Q: The target is the phage tail assembly chaperone (TAC) from Halobacteroidaceae: MRTIQIGNKELGLRATPLALLYYRQEFDEDLIEDLVSLQDMAKMADGDFSGFDSVKILQICYAMNKADNFGKQFHGFEKWLSELESIDFADENFMMNVIEEASDGFFRSAANGGNPKLKGK

The starting binder is a nanobody, numbered sequentially along its chain: EVQLVESGGGLVQAGGSLRLSCAASGFTVGDNRMGWYRQAPGKQRVVVASILGAGFKYYPDSVKGRFTISRDNAKNTVYLQMNSLKPEDTAVYYCAKVDPEGPNYKYHWGQGTQVTVSS

Folding the sequences together gives this model.
């Protein structure tokens, strides 16, 4: 679990099985496959992820924020986006924080210095 | 106890290369977010490279293509390879371990190593 700062908002993020479900429900995509794709693209660019799809990062952030709010009413992705202040995608910390929480939660078995692989895949 | 010791700084001519090392103790570099930062006289400390435990890397545009962060987990050491150095790269370079602590981050800094690039 991690908290990130966006403008004056703090968003809690949880990389749990609920985030996988919410990602599928909202986007009809697989969060784990999308993380693997991001990692593969970064490796082909020598670790540089400056060309990442910013919407994909926000979708991962949304699913983990919704998971952190389990049991509460929660907005759909568009409404959730409309309530965020401006995000600086050139800022190191936003993108690294989202990826770090997701990677730590879903790639734990490979996290200590190897090429991470999906647990259970 | 977290300790970070930078080495490899020095005087180099423009166009030259240096490799900085950051020997870490008290934690495992491969499990943590690590970064290189620099501070020129009278300026704020700014990032020049960072790496996540999962291997994702970040570089600002000012150094992209010239600087490479890497690590050797067996030696518990982080490196910064600096190529095509310019006078504007002159600064004290710091290694950092970056810990999430709620909405704010805690940086554990080394003592720094001076890099001077002459024209």
């Amino acid at each position: 679990m991690r908290t990130i700062q966006i403008g004056n908002k703090e968003l809690g993020l949880r990389a749990t099985p609920l985030a996988l479900l919410y990602y599928r429900q909202e986007f009809d995509e697989d969060l784990i496959e999308d993380l693997v794709s991001l990692q593969d693209m970064a490796k082909m660019a020598d670790g540089d992820f400056s060309g990442f799809d910013s919407v994909k990062i926000l979708q991962i952030c949304y699913a983990m924020n919704k998971a952190d709010n389990f049991g509460k009413q929660f907005h759909g992705f568009e409404k959730w986006l409309s309530e965020l202040e401006s995000i600086d995608f050139a800022d190191e910390n936003f993108m690294m924080n989202v990826i770090e929480e997701a990677s730590d939660g879903f790639f734990r078995s490979a996290a200590n210095g190897g090429n991470p692989k999906l647990k259970g895949k | 106890e977290v300790q970070l010791v930078e080495s490899g700084g020095g005087l180099v001519q423009a166009g030259g290369s240096l490799r900085l090392s950051c020997a870490a103790s008290g934690f495992t570099v491969g499990d943590n977010r690590m970064g290189w930062y620099r501070q020129a006289p009278g300026k704020q400390r700014v990032v020049v490279a960072s790496i996540l435990g999962a291997g994702f890397k970040y570089y600002p545009d000012s150094v992209k293509g010239r600087f490479t962060i890497s690590r050797d987990n067996a030696k518990n050491t982080v490196y910064l390879q600096m190529n095509s150095l310019k006078p504007e790269d002159t600064a004290v370079y710091y290694c950092a371990k970056v810990d999430p602590e709620g909405p704010n981050y805690k940086y554990h800094w080394g003592q720094g190593t001076q890099v001077t690039v002459s024209s």

A: Every structure and binding effect described here is computed, not measured.

Q: Is G30K/D31E/G53A in the binder harmful or helpful to the complex?

A: Neither; it is predicted to be roughly neutral, so the starting design remains the incumbent, our best so far. In CDR1, position 30 has no stable contact either way, and position 31 goes from grazing target N112 to grazing A111. In CDR2, A53 loses glycine's faint contact with target A111. Binder R33 gains a salt bridge to target E100, without evident benefit.

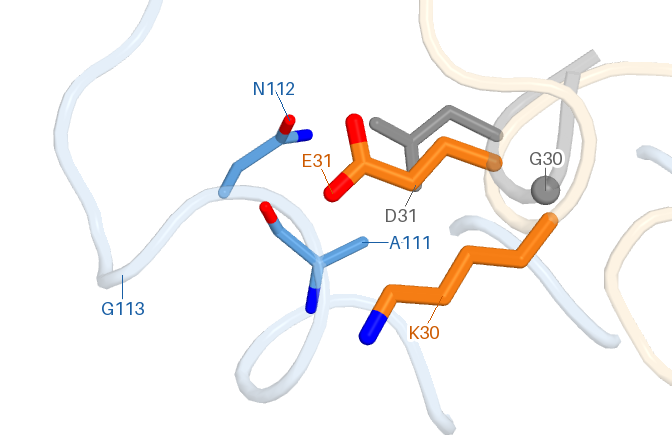
D31E and G30K near target A111, N112 and G113, with old side chains gray, new ones orange and target residues blue. The close-ups each come from a single predicted structure, whose polar contacts are dashed; a bond that most other predictions lack is treated as absent in the text.

Q: How would you describe the impact of G30E/R33Y/Y105N on binding?

A: Strongly negative, the predictions say. In the incumbent, CDR1's R33 forms a salt bridge with target E92, and CDR3's Y105 hydrogen-bonds to target N97. The variant cannot be placed reliably on the target, and this design alone cannot show which swap is responsible.

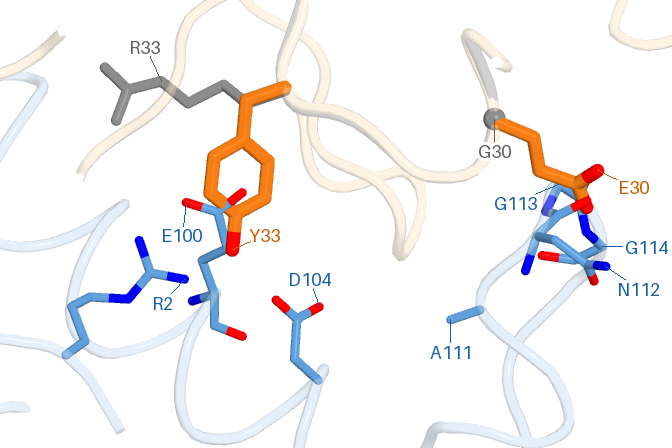
R33Y and G30E laid onto the incumbent's pose, with target R2, E100, D104 and A111.

Q: Could you say whether F56A is a favourable change?

A: No, it is predicted to be very unfavourable. F56, in CDR2, rests against target L38, Q39, F49 and I99, a mostly hydrophobic patch. With alanine, no convincing complex emerges, probably because a methyl group cannot fill the ring's space.

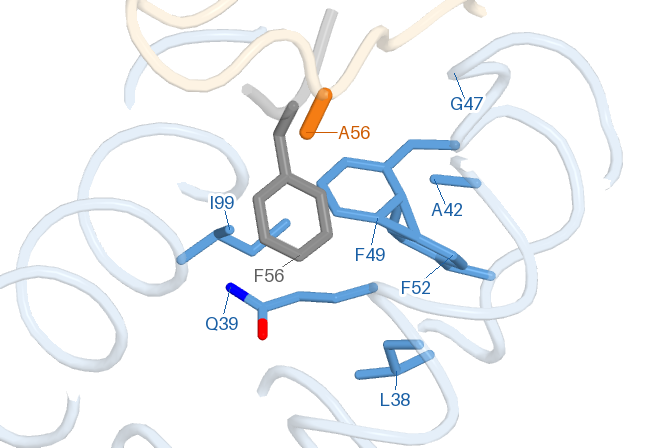
F56A with target L38, Q39, F49 and I99.

Q: Assess whether R33Y alone damages binding.

A: It does; predicted binding suffers badly. Besides pairing with target E92, the arginine hydrogen-bonds to N93 and N97 and lies against M96 and E100. Tyrosine leaves the binding mode uncertain, suggesting that this acidic stretch of helix needs arginine's charge and branched hydrogen-bonding tip. This swap could by itself explain G30E/R33Y/Y105N.

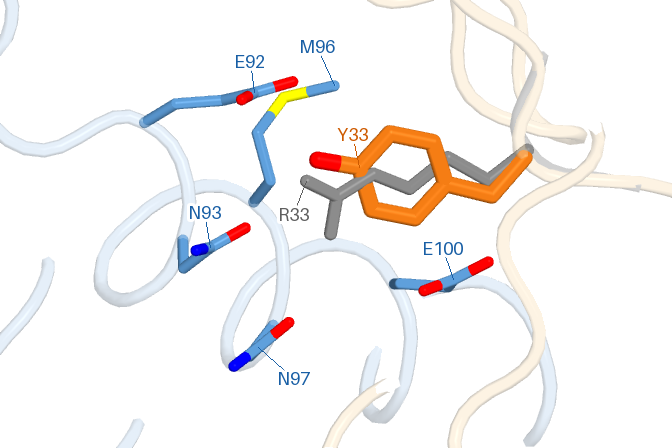
R33Y laid onto the incumbent's pose, with target E92, N93, M96, N97 and E100.

Q: What is the expected affinity change for G30Y/F56H/K57N?

A: A large predicted decrease, with no dependable placement. Histidine is smaller and more polar than phenylalanine, so it may suit the hydrophobic patch poorly. Binder K57 lies against target G47, but their hydrogen bond joins backbones, which asparagine could in principle preserve. F56H is the likeliest cause, though it is not isolated.

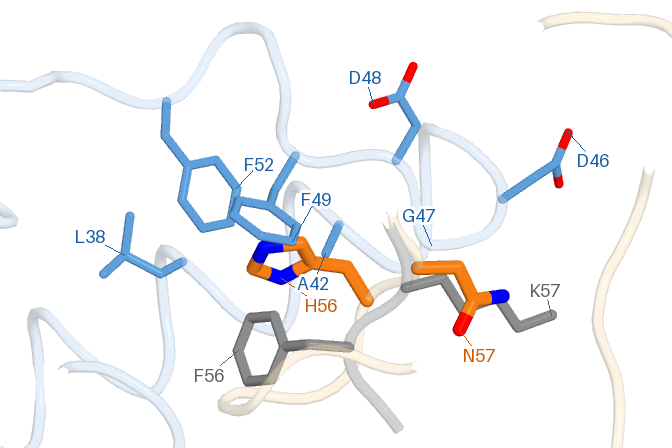
F56H and K57N laid onto the incumbent's pose, with target L38, A42, G47 and F49.

Q: If you tried G53L, what outcome would you anticipate?

A: Essentially no change in predicted binding, so the incumbent stays. Where glycine only brushes target A111, leucine reaches R108. However, binder R33 loses its bonds to target E92 and N93, and binder S50 loses its hydrogen bond to E92. The gains and losses may cancel.

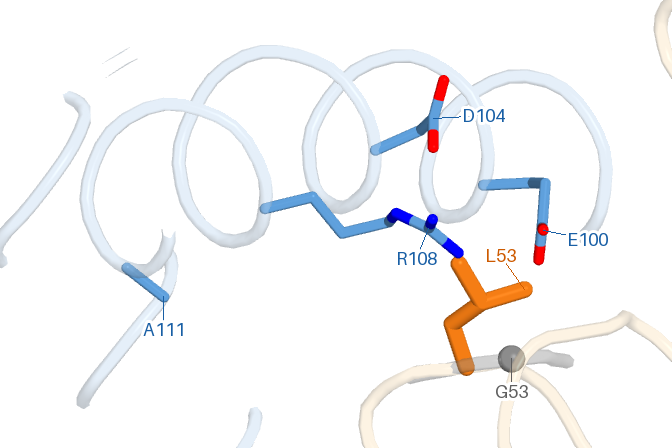
G53L with target E100, D104, R108 and A111.

Q: Does G30H/R33N/G53T harm or help the complex?

A: It is predicted to do severe harm, leaving no trustworthy arrangement. Asparagine can hydrogen-bond, but it is neutral and probably too short to replace R33's links to target E92, N93 and N97. The other swaps replace glycines with little or no contact, although they could contribute.

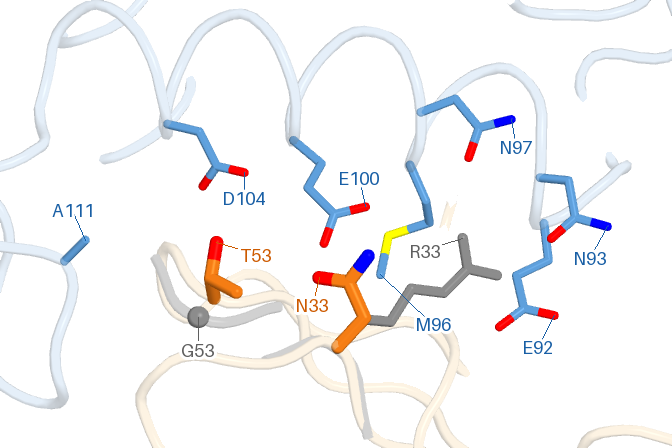
R33N and G53T laid onto the incumbent's pose, with target E92, N93, N97 and A111.

Q: What impact does G30P/D31K/R33H have on binding?

A: A strongly negative one is expected, and the binder's placement is unresolved. Histidine is shorter than arginine and mostly uncharged, so it probably cannot keep the salt bridge to target E92. Proline might also distort CDR1; the effects cannot be separated.

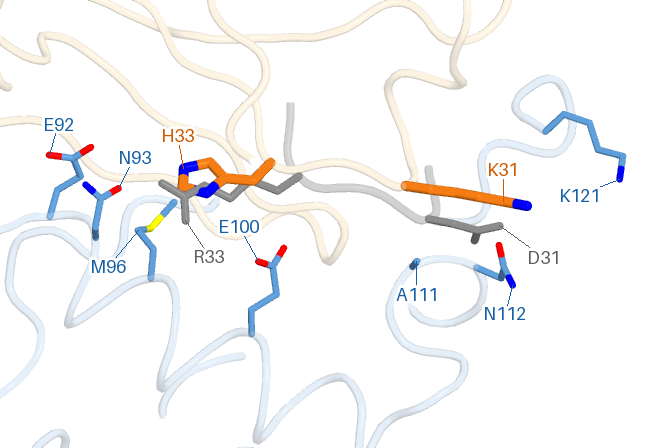
R33H and D31K with target E92, N93, E100 and N112.

Q: Is G30Y/G53V/A54G a favourable change?

A: No, it is computed to be unfavourable. The original residues contribute little directly, with CDR2's A54 just skimming target Q39 and S103, yet the variant has no reliable fit. The contacts do not explain this; altered loop shape is one possibility.

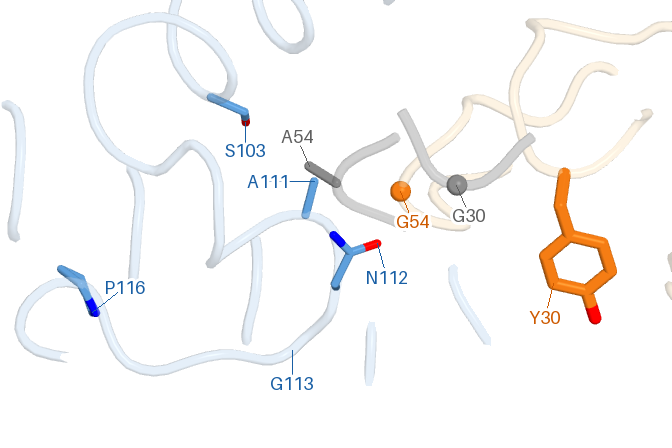
A54G and G30Y with target S103, A111, N112 and P116.

Q: Assess whether L52I/Y58F/Y105N damages binding.

A: It doesn't; predicted binding improves greatly, and this design becomes the incumbent. In CDR2, I52 keeps leucine's contacts with target M96, I99 and E100. F58 gives up tyrosine's hydrogen bond to the target's A90 backbone, but lies against A90 and D91 as well as E92 and M96. Removing the hydroxyl may let the ring sit more snugly.

In CDR3, N105 hydrogen-bonds to target N93, where tyrosine engages N97. Binder A54 also gains a backbone hydrogen bond to target Q39. No single swap can take the credit.

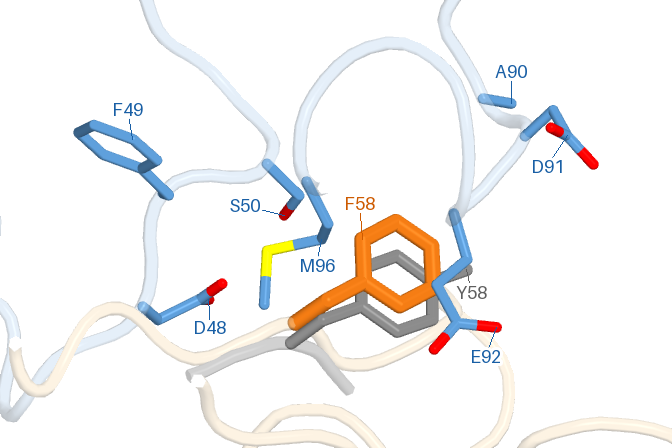
Y58F with target A90, D91, E92 and M96.

Q: What affinity change is expected from adding I51V?

A: None to speak of is predicted, and the swap is not kept. Either side chain at this CDR2 position only grazes target M96, so trimming it probably matters little.

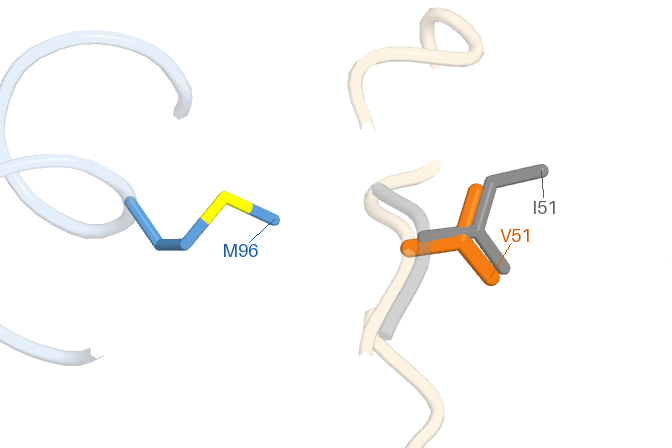
I51V with target M96.

Q: What would you anticipate from I52K?

A: A steep decline in predicted binding. Isoleucine sits against target M96, I99 and E100, whereas lysine yields no credible complex. Although E100 offers an opposite charge, burying lysine beside the hydrophobic M96 and I99 probably costs too much.

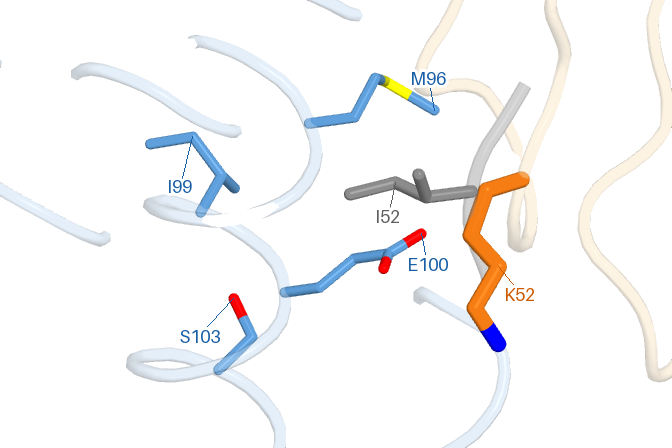
I52K with target M96, I99, E100 and S103.

Q: Is Y107S harmful or helpful?

A: Very harmful, by prediction. This CDR3 tyrosine only brushes target N93, and serine makes no lasting contact. Elsewhere, binder R33 loses its hydrogen bond to target N93, while framework Y37 and K64 lose bonds to target E92 and D48 respectively. The ring may support the binding surface indirectly.

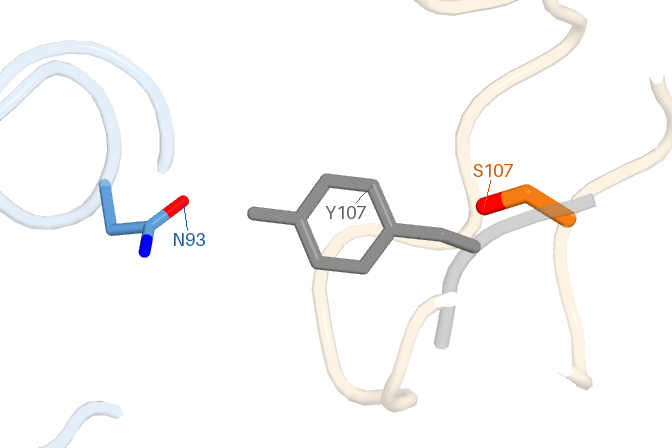
Y107S with target N93.

Q: How would you describe the impact of G30S/I52L/G53A?

A: Positive, according to the predictions, making this the new incumbent. The restored L52 meets target M96, I99 and E100 just as isoleucine does, and positions 30 and 53 still lack stable contacts. The gains appear in CDR3: N105 and the G102 backbone hydrogen-bond to target R2, and P103 meets target I4. Which swap brings this about is unclear.

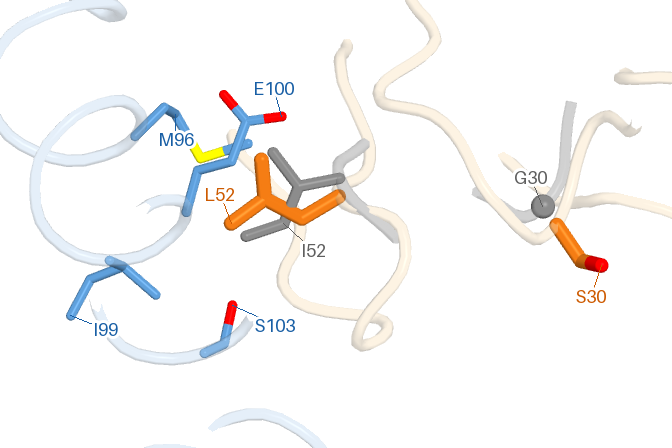
I52L and G30S with target M96, I99, E100 and S103.

Q: Could you say whether L52N/A54V/N105Y is favourable?

A: No, it is modelled as highly unfavourable. N52 hydrogen-bonds to target E100 but loses leucine's contact with I99, and V54 loses the backbone bond to target Q39. Y105 keeps a hydrogen bond to target N97 but drops those to R2 and N93. The binder shifts, and its R33 and S50 lose their bonds to target E92. New backbone bonds to target F49 and S50 apparently cannot compensate, and no swap can be singled out.

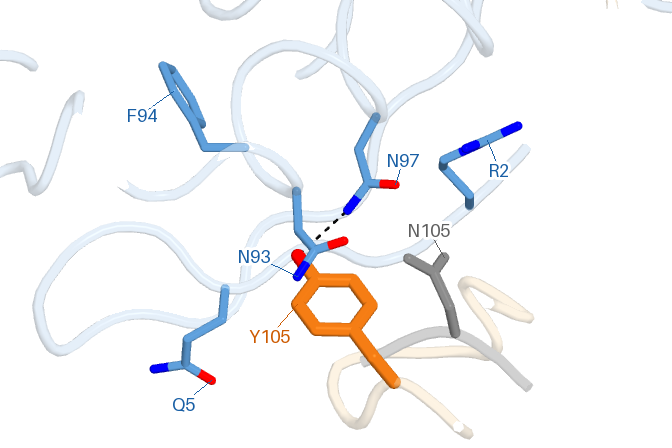
N105Y with target R2, Q5, N93, F94 and N97.

Q: Assess whether L52V damages binding.

A: It doesn't; predicted binding improves, and this becomes the incumbent. Valine keeps target M96 and E100 but no longer reaches I99. Binder R33 now lies against target M96, and the P103 backbone bonds to target N97, while binder G102 and N105 release target R2. A smaller hydrophobic side chain may let its neighbours settle against the helix.

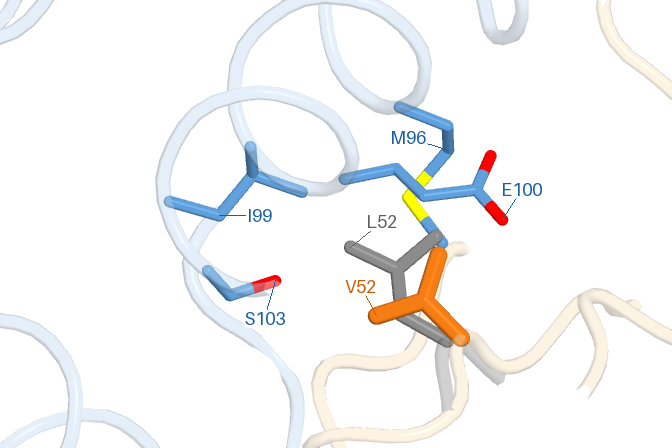
L52V with target M96, I99, E100 and S103.

Q: Which design is best overall?

A: This incumbent, which carries G30S/L52V/G53A/Y58F/Y105N and is predicted to bind far better than the start, with a confidently modelled interface: EVQLVESGGGLVQAGGSLRLSCAASGFTVSDNRMGWYRQAPGKQRVVVASIVAAGFKFYPDSVKGRFTISRDNAKNTVYLQMNSLKPEDTAVYYCAKVDPEGPNNKYHWGQGTQVTVSS

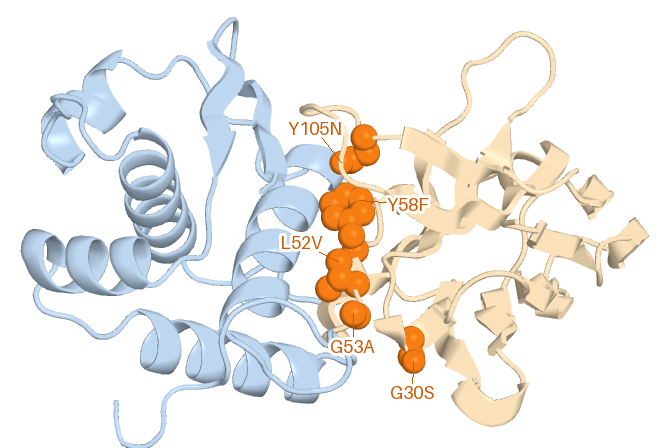
The whole final complex, target pale blue and binder pale orange, with side chains that differ from the start as orange spheres.

Q: What does this target want from a binder?

A: The predictions favour arginine at binder position 33, pairing with target E92 and E100, and phenylalanine at 56, covering the patch around target L38, F49 and I99. Position 52 suits a hydrophobic side chain beside target M96, with valine ahead of leucine. Binder F58 against target A90 to E92, and N105 bonding to target N93 and N97, belong to the favoured combination, though neither is isolated. Binder Y37 and S50 also hold target E92, while K57 and K64 pair with target D46 and D48.

The predictions argue against replacing binder R33, shrinking F56 or Y107, or putting lysine at 52, and less clearly against asparagine there. Positions 30, 31, 51 and 53 tolerate some swaps but carry little of the interface.